# Substitutions in a minibinder against a DUF1877 domain-containing protein

Target, a DUF1877 domain-containing protein (possibly one domain of it): MINFNLQSWQEEMSGLTFEFTLPTFKDERSSKTSKYLAESAFSFIEGIFFNHLPNYQNFGHWGTTEVSNQQWSHIRPVLQTLNNKLEQAENFYQLKTDLYDFQFIFDEDWRQDMVIKFAEYKVNLSQMINQIIEWFDKNIQKYNAVFINGI

Starting minibinder, 90 residues: MSKAEKKLRDFNLVKSFNAGMAELAKDAVESGDFDLWIDVLELALESAEEMREQGVDEDIVEEFPKVLRAQIELVKERRDEKRAEREAER

Folding the sequences together gives this model.
Amino acid sequence: MINFNLQSWQEEMSGLTFEFTLPTFKDERSSKTSKYLAESAFSFIEGIFFNHLPNYQNFGHWGTTEVSNQQWSHIRPVLQTLNNKLEQAENFYQLKTDLYDFQFIFDEDWRQDMVIKFAEYKVNLSQMINQIIEWFDKNIQKYNAVFINGI
Amino acid sequence: MSKAEKKLRDFNLVKSFNAGMAELAKDAVESGDFDLWIDVLELALESAEEMREQGVDEDIVEEFPKVLRAQIELVKERRDEKRAEREAER
Repeated sequence: MINFNLQSWQEEMSGLTFEFTLPTFKDERSSKTSKYLAESAFSFIEGIFFNHLPNYQNFGHWGTTEVSNQQWSHIRPVLQTLNNKLEQAENFYQLKTDLYDFQFIFDEDWRQDMVIKFAEYKVNLSQMINQIIEWFDKNIQKYNAVFINGI
Repeated sequence: MSKAEKKLRDFNLVKSFNAGMAELAKDAVESGDFDLWIDVLELALESAEEMREQGVDEDIVEEFPKVLRAQIELVKERRDEKRAEREAER
């Protein structure tokens, strides 16, 4: 199962990760406010960020993207709407438009697993979305912008 | 080097490499030169072997080429879609 937990830096963390952070310090990567998410988990909602952030479209998966308070005000309700629709959904095909048909990094095996285990995926994805909303809400209120660092 | 220090080193190495790759491909992506973007991604695949030689953790070395191959296929699909759109408009 994909790791959908938005979590602090851990020594046991494996694979490629997205980083959600405040102003970057060259010598401090494990800030207590920074959070990390598996690439495969973020890929589920990446299309929402891709379609609402001008510079994300070019390099967001790989590079650093700023998310301003104003930009978050447009993204947040889209994520909340997705969460509401997840409760009623029977498969990810029913959410294709809401996810912008964005599947940057899914192979065929994961697509099949998502069909078979949809009930488990939707619970974990919903919890991830709530964790992301909580982190963004908290930090954007304080700092007026945050950053998404790609893989 | 401690386990935590190695993980942070590996994380920084991948981030720095990807930032450099993004800079090289910036004009190609913005202009829609998908062939050049594919060339940059294919060059990046060669770096996965270099990461193994530098002792980068196996889970990164195994996953990084998969991400690059997936990106290459998506860029090829986008290239083909753009090509088909232009032909349909003529």

The binder initially met the target through helices 1 and 3. Both packed against target W62, helix 1 also reached target W9, R29 and F59, and helix 3 touched target G15, L16 and F104.

Structures and binding effects were computed predictions, not experimental measurements. Each mutant was built from and compared with the reference, the best design up to that point. Residues belong to the binder unless labelled as the target's.

## F11W and N18V

This mutant was predicted to be a weaker binder than the reference. In helix 1, F11 had rested against target W9, E19 and Y36, while N18 had touched target W62 and hydrogen-bonded to the backbone of target I151. No reliable pose emerged. Valine's side chain cannot make that bond, though tryptophan's bulk may also have mattered.

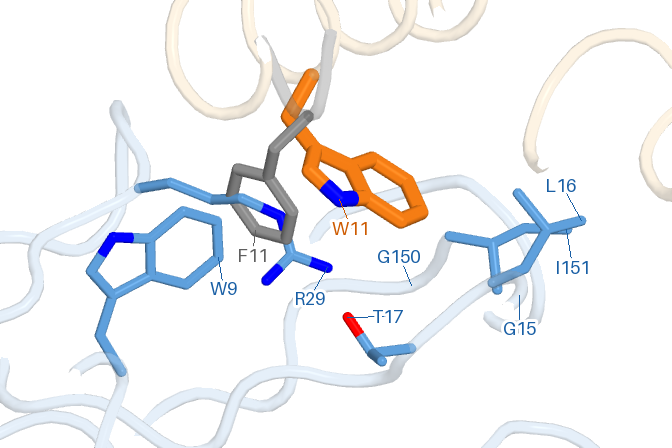
F11W near target W9, G15 and R29, with the old side chain gray, the new one orange and target residues blue. The close-ups each come from a single predicted structure, whose polar contacts are dashed; the text counts only contacts that most of the models share.

## N18M and V67I

The predicted outcome for target engagement was a large loss. N18 and helix 3's V67 had both packed against target W62 and I151. The mutant could not be placed confidently, so crowding and loss of the polar amide were only possible explanations.

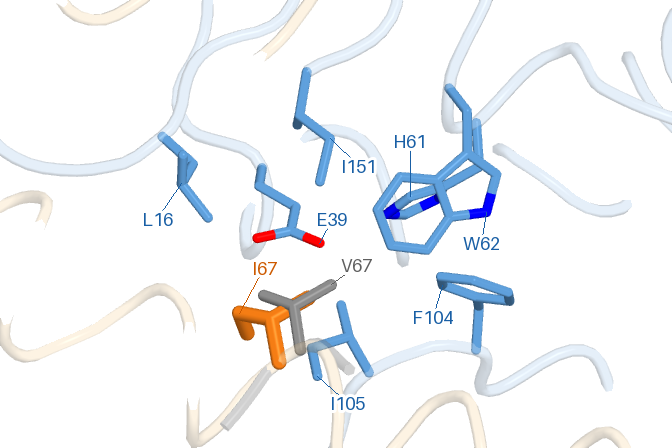
V67I overlaid on the reference pose, near target W62, I105 and I151.

## K26H, I60V and F64V

This mutant was expected to bind more weakly than the reference. In helix 3, I60 had contacted target G15 and F64 target L16; helix 1's K26 had only grazed target F59. The smaller valines may have left that target loop poorly covered, but their placement was uncertain.

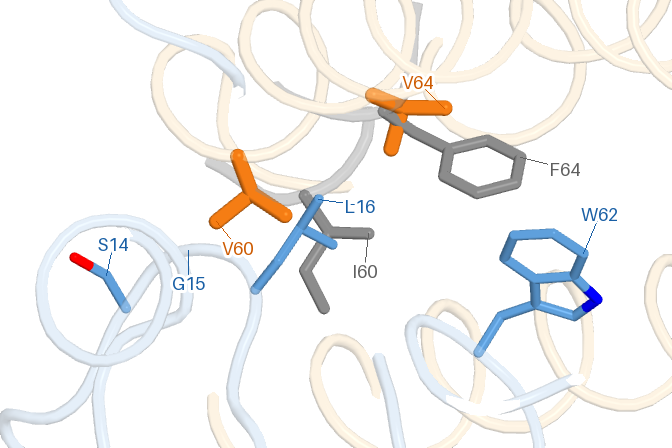
I60V and F64V near target G15, L16 and W62.

## K3F and N18Y

With these substitutions, predicted affinity slipped. K3, early in helix 1, had made only marginal contact with target E11. The new pose was unreliable, but tyrosine was plausibly too long to reproduce N18's bond to target I151.

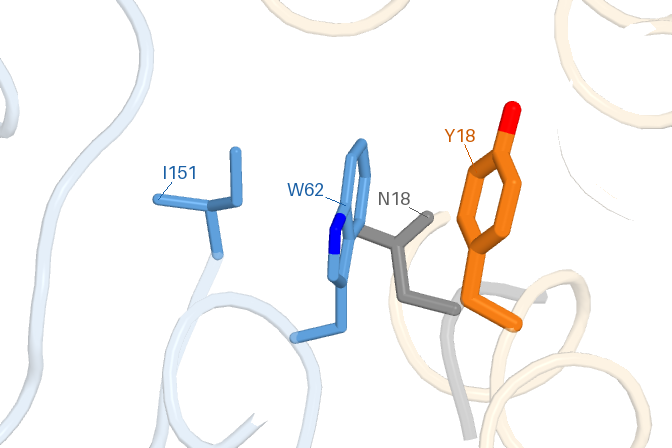
N18Y beside target W62 and I151.

## E63I and Q71F

This helix 3 mutant was modelled as a weaker binder. E63 had brushed target L16, and Q71 had lain against target W62. Both replacements removed hydrogen-bonding groups, although without a dependable pose the cause remained open.

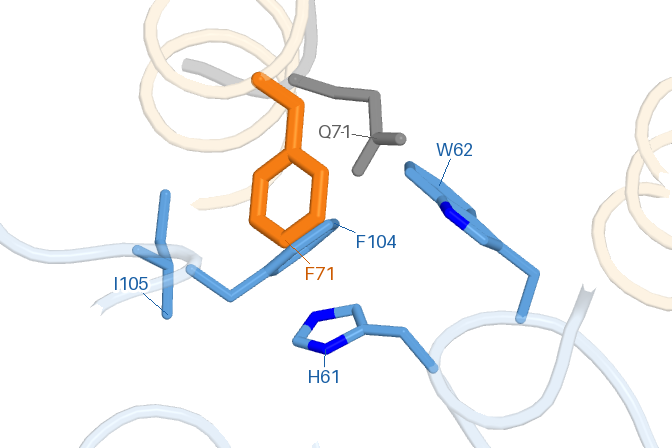
Q71F overlaid on the reference pose, near target H61, W62 and F104.

## K7E, N18K and E30T

The computed result was a large loss of binding, with no trustworthy pose. In helix 1, K7 had skimmed target W9, E11, M13 and S14, while E30 had lacked a steady partner. A long, charged lysine may have suited N18's place against target W62 poorly, but the charge reversal at position 7 could also have contributed.

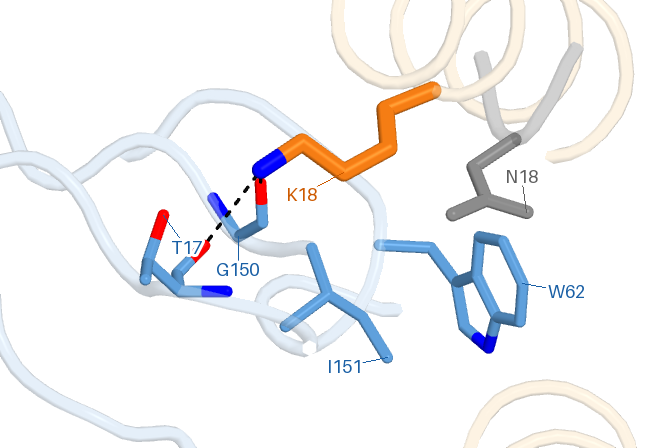
N18K near target T17, W62 and I151.

## K7V and V67I

Weaker binding was expected of this mutant, whose placement was also uncertain. It removed a charge at the interface edge and enlarged a side chain against target W62 and I151. Both mutants carrying V67I had lost ground, which hinted at limited room without isolating the cause. The starting design remained the reference.

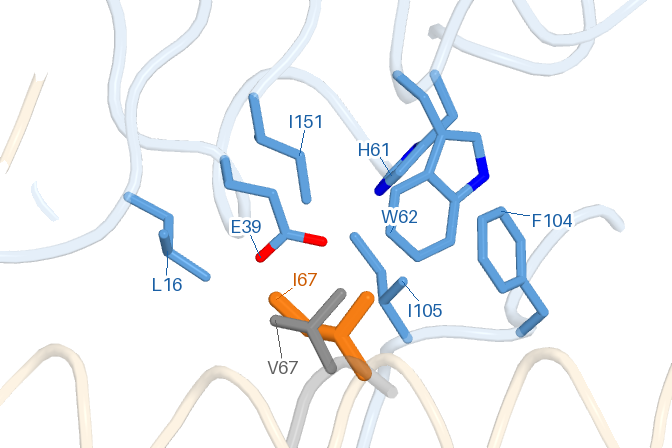
V67I among target E39, W62, F104 and I151.

## A4S and L68M

With this pair, predicted affinity climbed, and the mutant became the reference. S4 in helix 1 kept alanine's contact with target E11, and M68 in helix 3 kept leucine's with target W62. Elsewhere, A70 gained packing against target I105, while K15 lost its bond to the backbone of target N149. These changes did not clearly explain the gain.

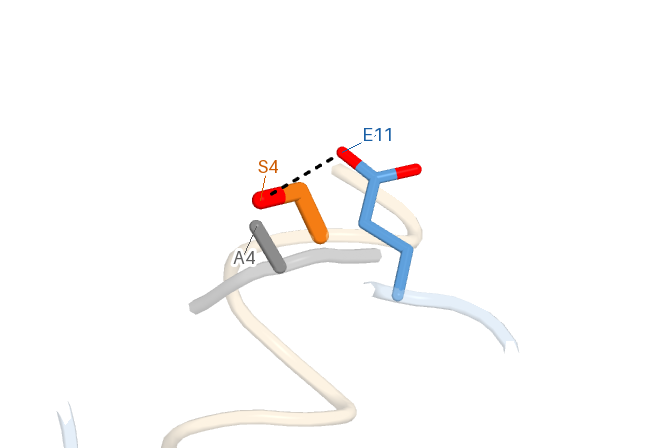
A4S beside target E11.

## A25R and E63T

This mutant was predicted to be a far weaker binder. A25 in helix 1 had lightly touched target F59, and in this reference E63 had packed against target L16 and hydrogen-bonded to its backbone. No pose was convincing; arginine may have been too bulky, or threonine too short to keep the bond.

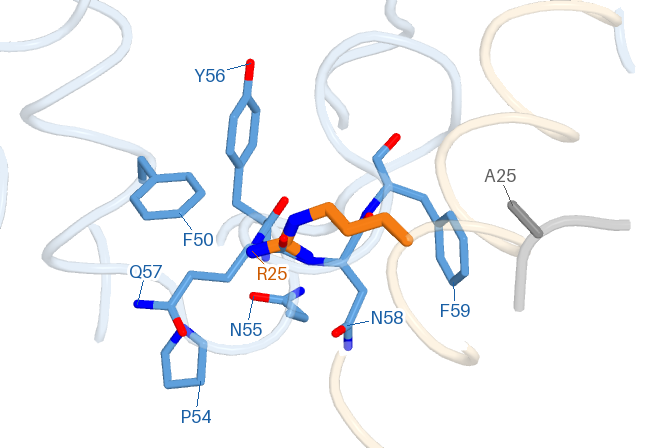
A25R overlaid on the reference pose, near target Q57, N58 and F59.

## W37Q, M68L and Q71H

The modelled outcome for engagement was an improvement. H71 kept glutamine's packing against target W62 and added a hydrogen bond to it, which the phenylalanine tried earlier could not have supplied. Q37 in helix 2 reached target F59, whereas W37 had made no steady contact, and M21 and L41 joined it there. The restored L68 still touched target W62.

These gains apparently outweighed lost contacts with target L16, R29 and I105. All three substitutions were carried forward.

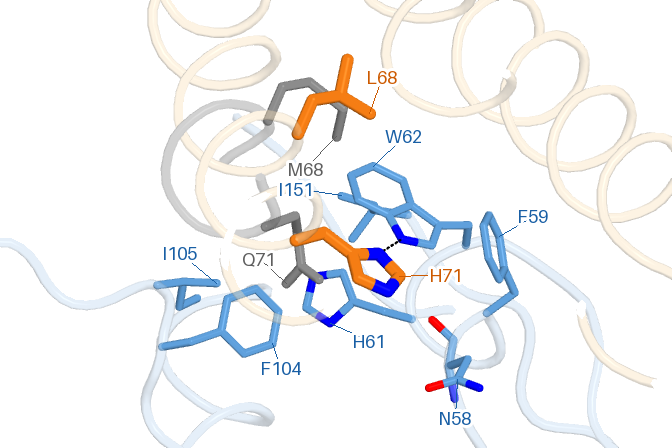
Q71H and M68L near target F59, W62 and F104.

## F64K and R86N

This mutant was expected to bind less tightly than the reference. K64 hydrogen-bonded to the backbone of target I151 but gave up phenylalanine's packing against target L16 and W62. Position 86, late in helix 3, had no steady contact in either form. The new bond and added packing elsewhere probably failed to repay the lost hydrophobic cover.

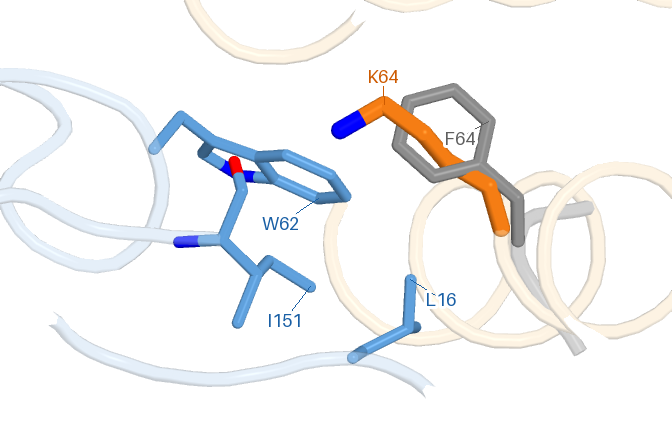
F64K near target L16, W62 and I151.

## K26A and F64K

Here predicted affinity fell sharply. Position 26 had no steady target contact before or after. K64 again bonded to the backbone of target I151, this time retaining contact with target L16 and W62. Lost packing therefore could not explain both lysine mutants; the cost of partly burying a charge might.

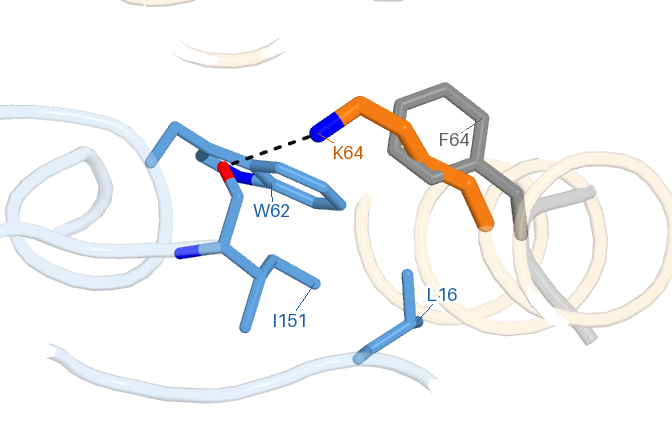
F64K with target L16, W62 and I151.

## N18S and A28P

This helix 1 mutant was computed to be a stronger binder and became the reference. S18 no longer packed against target I151 but kept the bond to its backbone and the contact with target W62. V67 gained packing with target I151, L74 with target F104, and L8 with target R29.

A preference for a small polar residue would fit every substitution tried at position 18. However, P28, which like alanine lacked steady target contact, may have contributed by reshaping the helix.

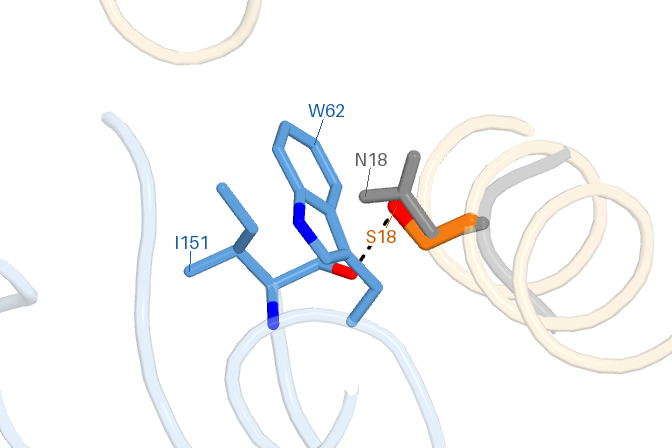
N18S beside target W62 and I151.

## D27E, G32H and V67K

The predicted effect on engagement was a large loss, and the pose was unresolved. Neither D27 in helix 1 nor G32 in the following loop had contacted the target steadily. V67 had nestled against target E39, W62 and I151, so a long, charged side chain there was the likeliest problem, despite the nearby glutamate.

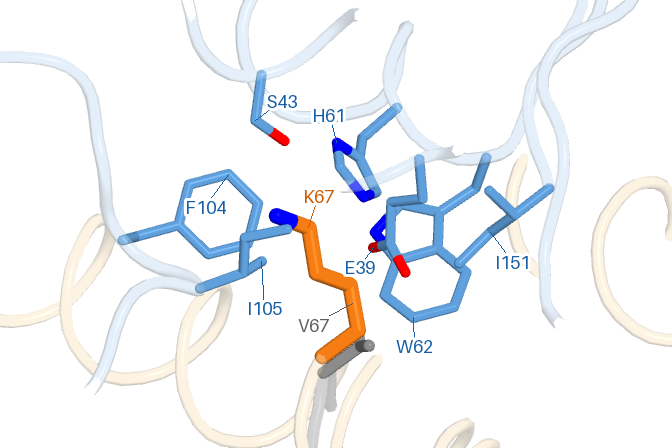
V67K overlaid on the reference pose, near target E39, W62 and I151.

## F11Y, S16R and F64I

This mutant was expected to bind more tightly and became the reference. Y11 kept its ring against target W9, left target Y36 and gained a hydrogen bond to the backbone of target G15, presumably through its hydroxyl. I64 preserved hydrophobic packing with target L16 and W62, while position 16 in helix 1 still had no steady partner.

K15 also gained bonds to target T64, N149 and the backbone of target K26, though some packing on target E39 and W62 was lost. The added hydrogen bonds plausibly helped, but no single substitution could be credited.

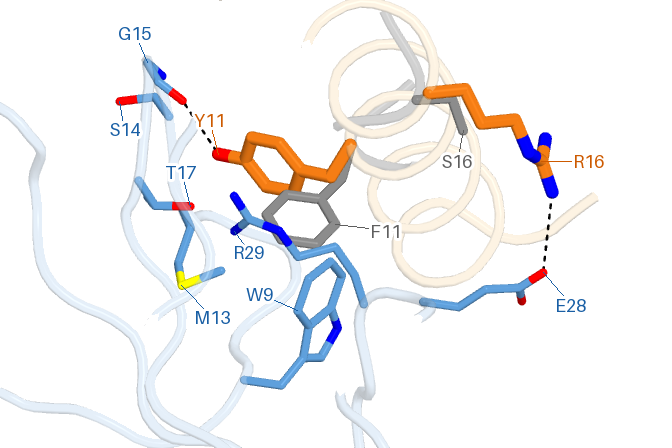
F11Y and S16R with target W9, G15 and R29.

## Y11L and R78K

With these substitutions, modelled affinity slipped. L11 touched target Y36 but lost tyrosine's packing on target W9 and its bond to target G15. In helix 3, K78 lost arginine's contact with target F50. Either loss could have mattered, as could that of K15's bond to target T64.

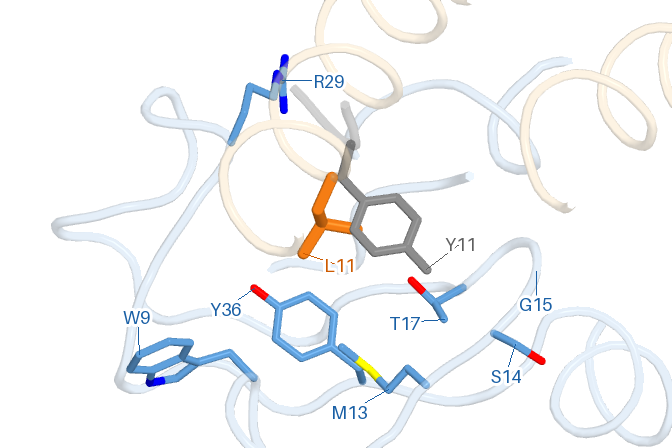
Y11L near target W9, G15 and Y36.

## L68F and A70E

This helix 3 mutant was predicted to be a much weaker binder than the reference. F68 still met target W62, and E70 packed against target I105, whereas alanine had only grazed target F104. A larger ring and a charge beside hydrophobic residues may have shifted the binder, consistent with K7 losing its bond to the backbone of target M13 and K15 its bond to target N149.

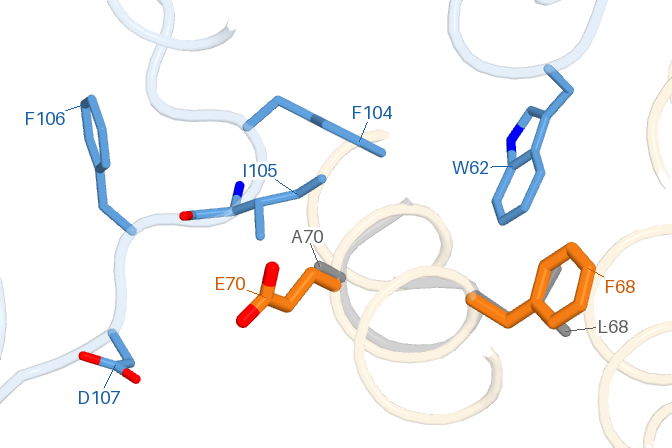
A70E and L68F near target W62, F104 and I105.

## A4S, F11Y, S16R, N18S, A28P, W37Q, F64I and Q71H

The best design overall carried these substitutions and was predicted to bind far better than the starting design, with a confidently modelled interface.

Final sequence: MSKSEKKLRDYNLVKRFSAGMAELAKDPVESGDFDLQIDVLELALESAEEMREQGVDEDIVEEIPKVLRAHIELVKERRDEKRAEREAER

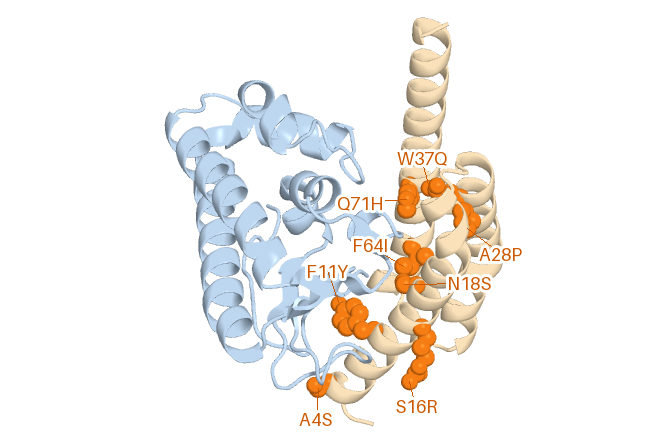
The final complex, with the target pale blue, the binder pale orange and side chains differing from the start as orange spheres.

The predictions favored hydrophobic cover of target W62 by M21, I64, V67 and L68, flanked by a small hydrogen-bonding residue at 18 and histidine at 71. Target F59 was covered by M21, A25, V29, Q37, L41 and H71, while L74 reached target F102 and F104, and R78 target F50. Along helix 1, they favored side chains that could bond to target backbone, notably tyrosine at 11 and lysine at 7 and 15.

They disfavored large or nonpolar residues at 18, arginine at 25, charges at 64, 67 and 70, extra bulk at 67, and phenylalanine at 68 or 71. Because every mutant combined substitutions, these preferences remained inferences, best supported at positions 18, 64 and 67.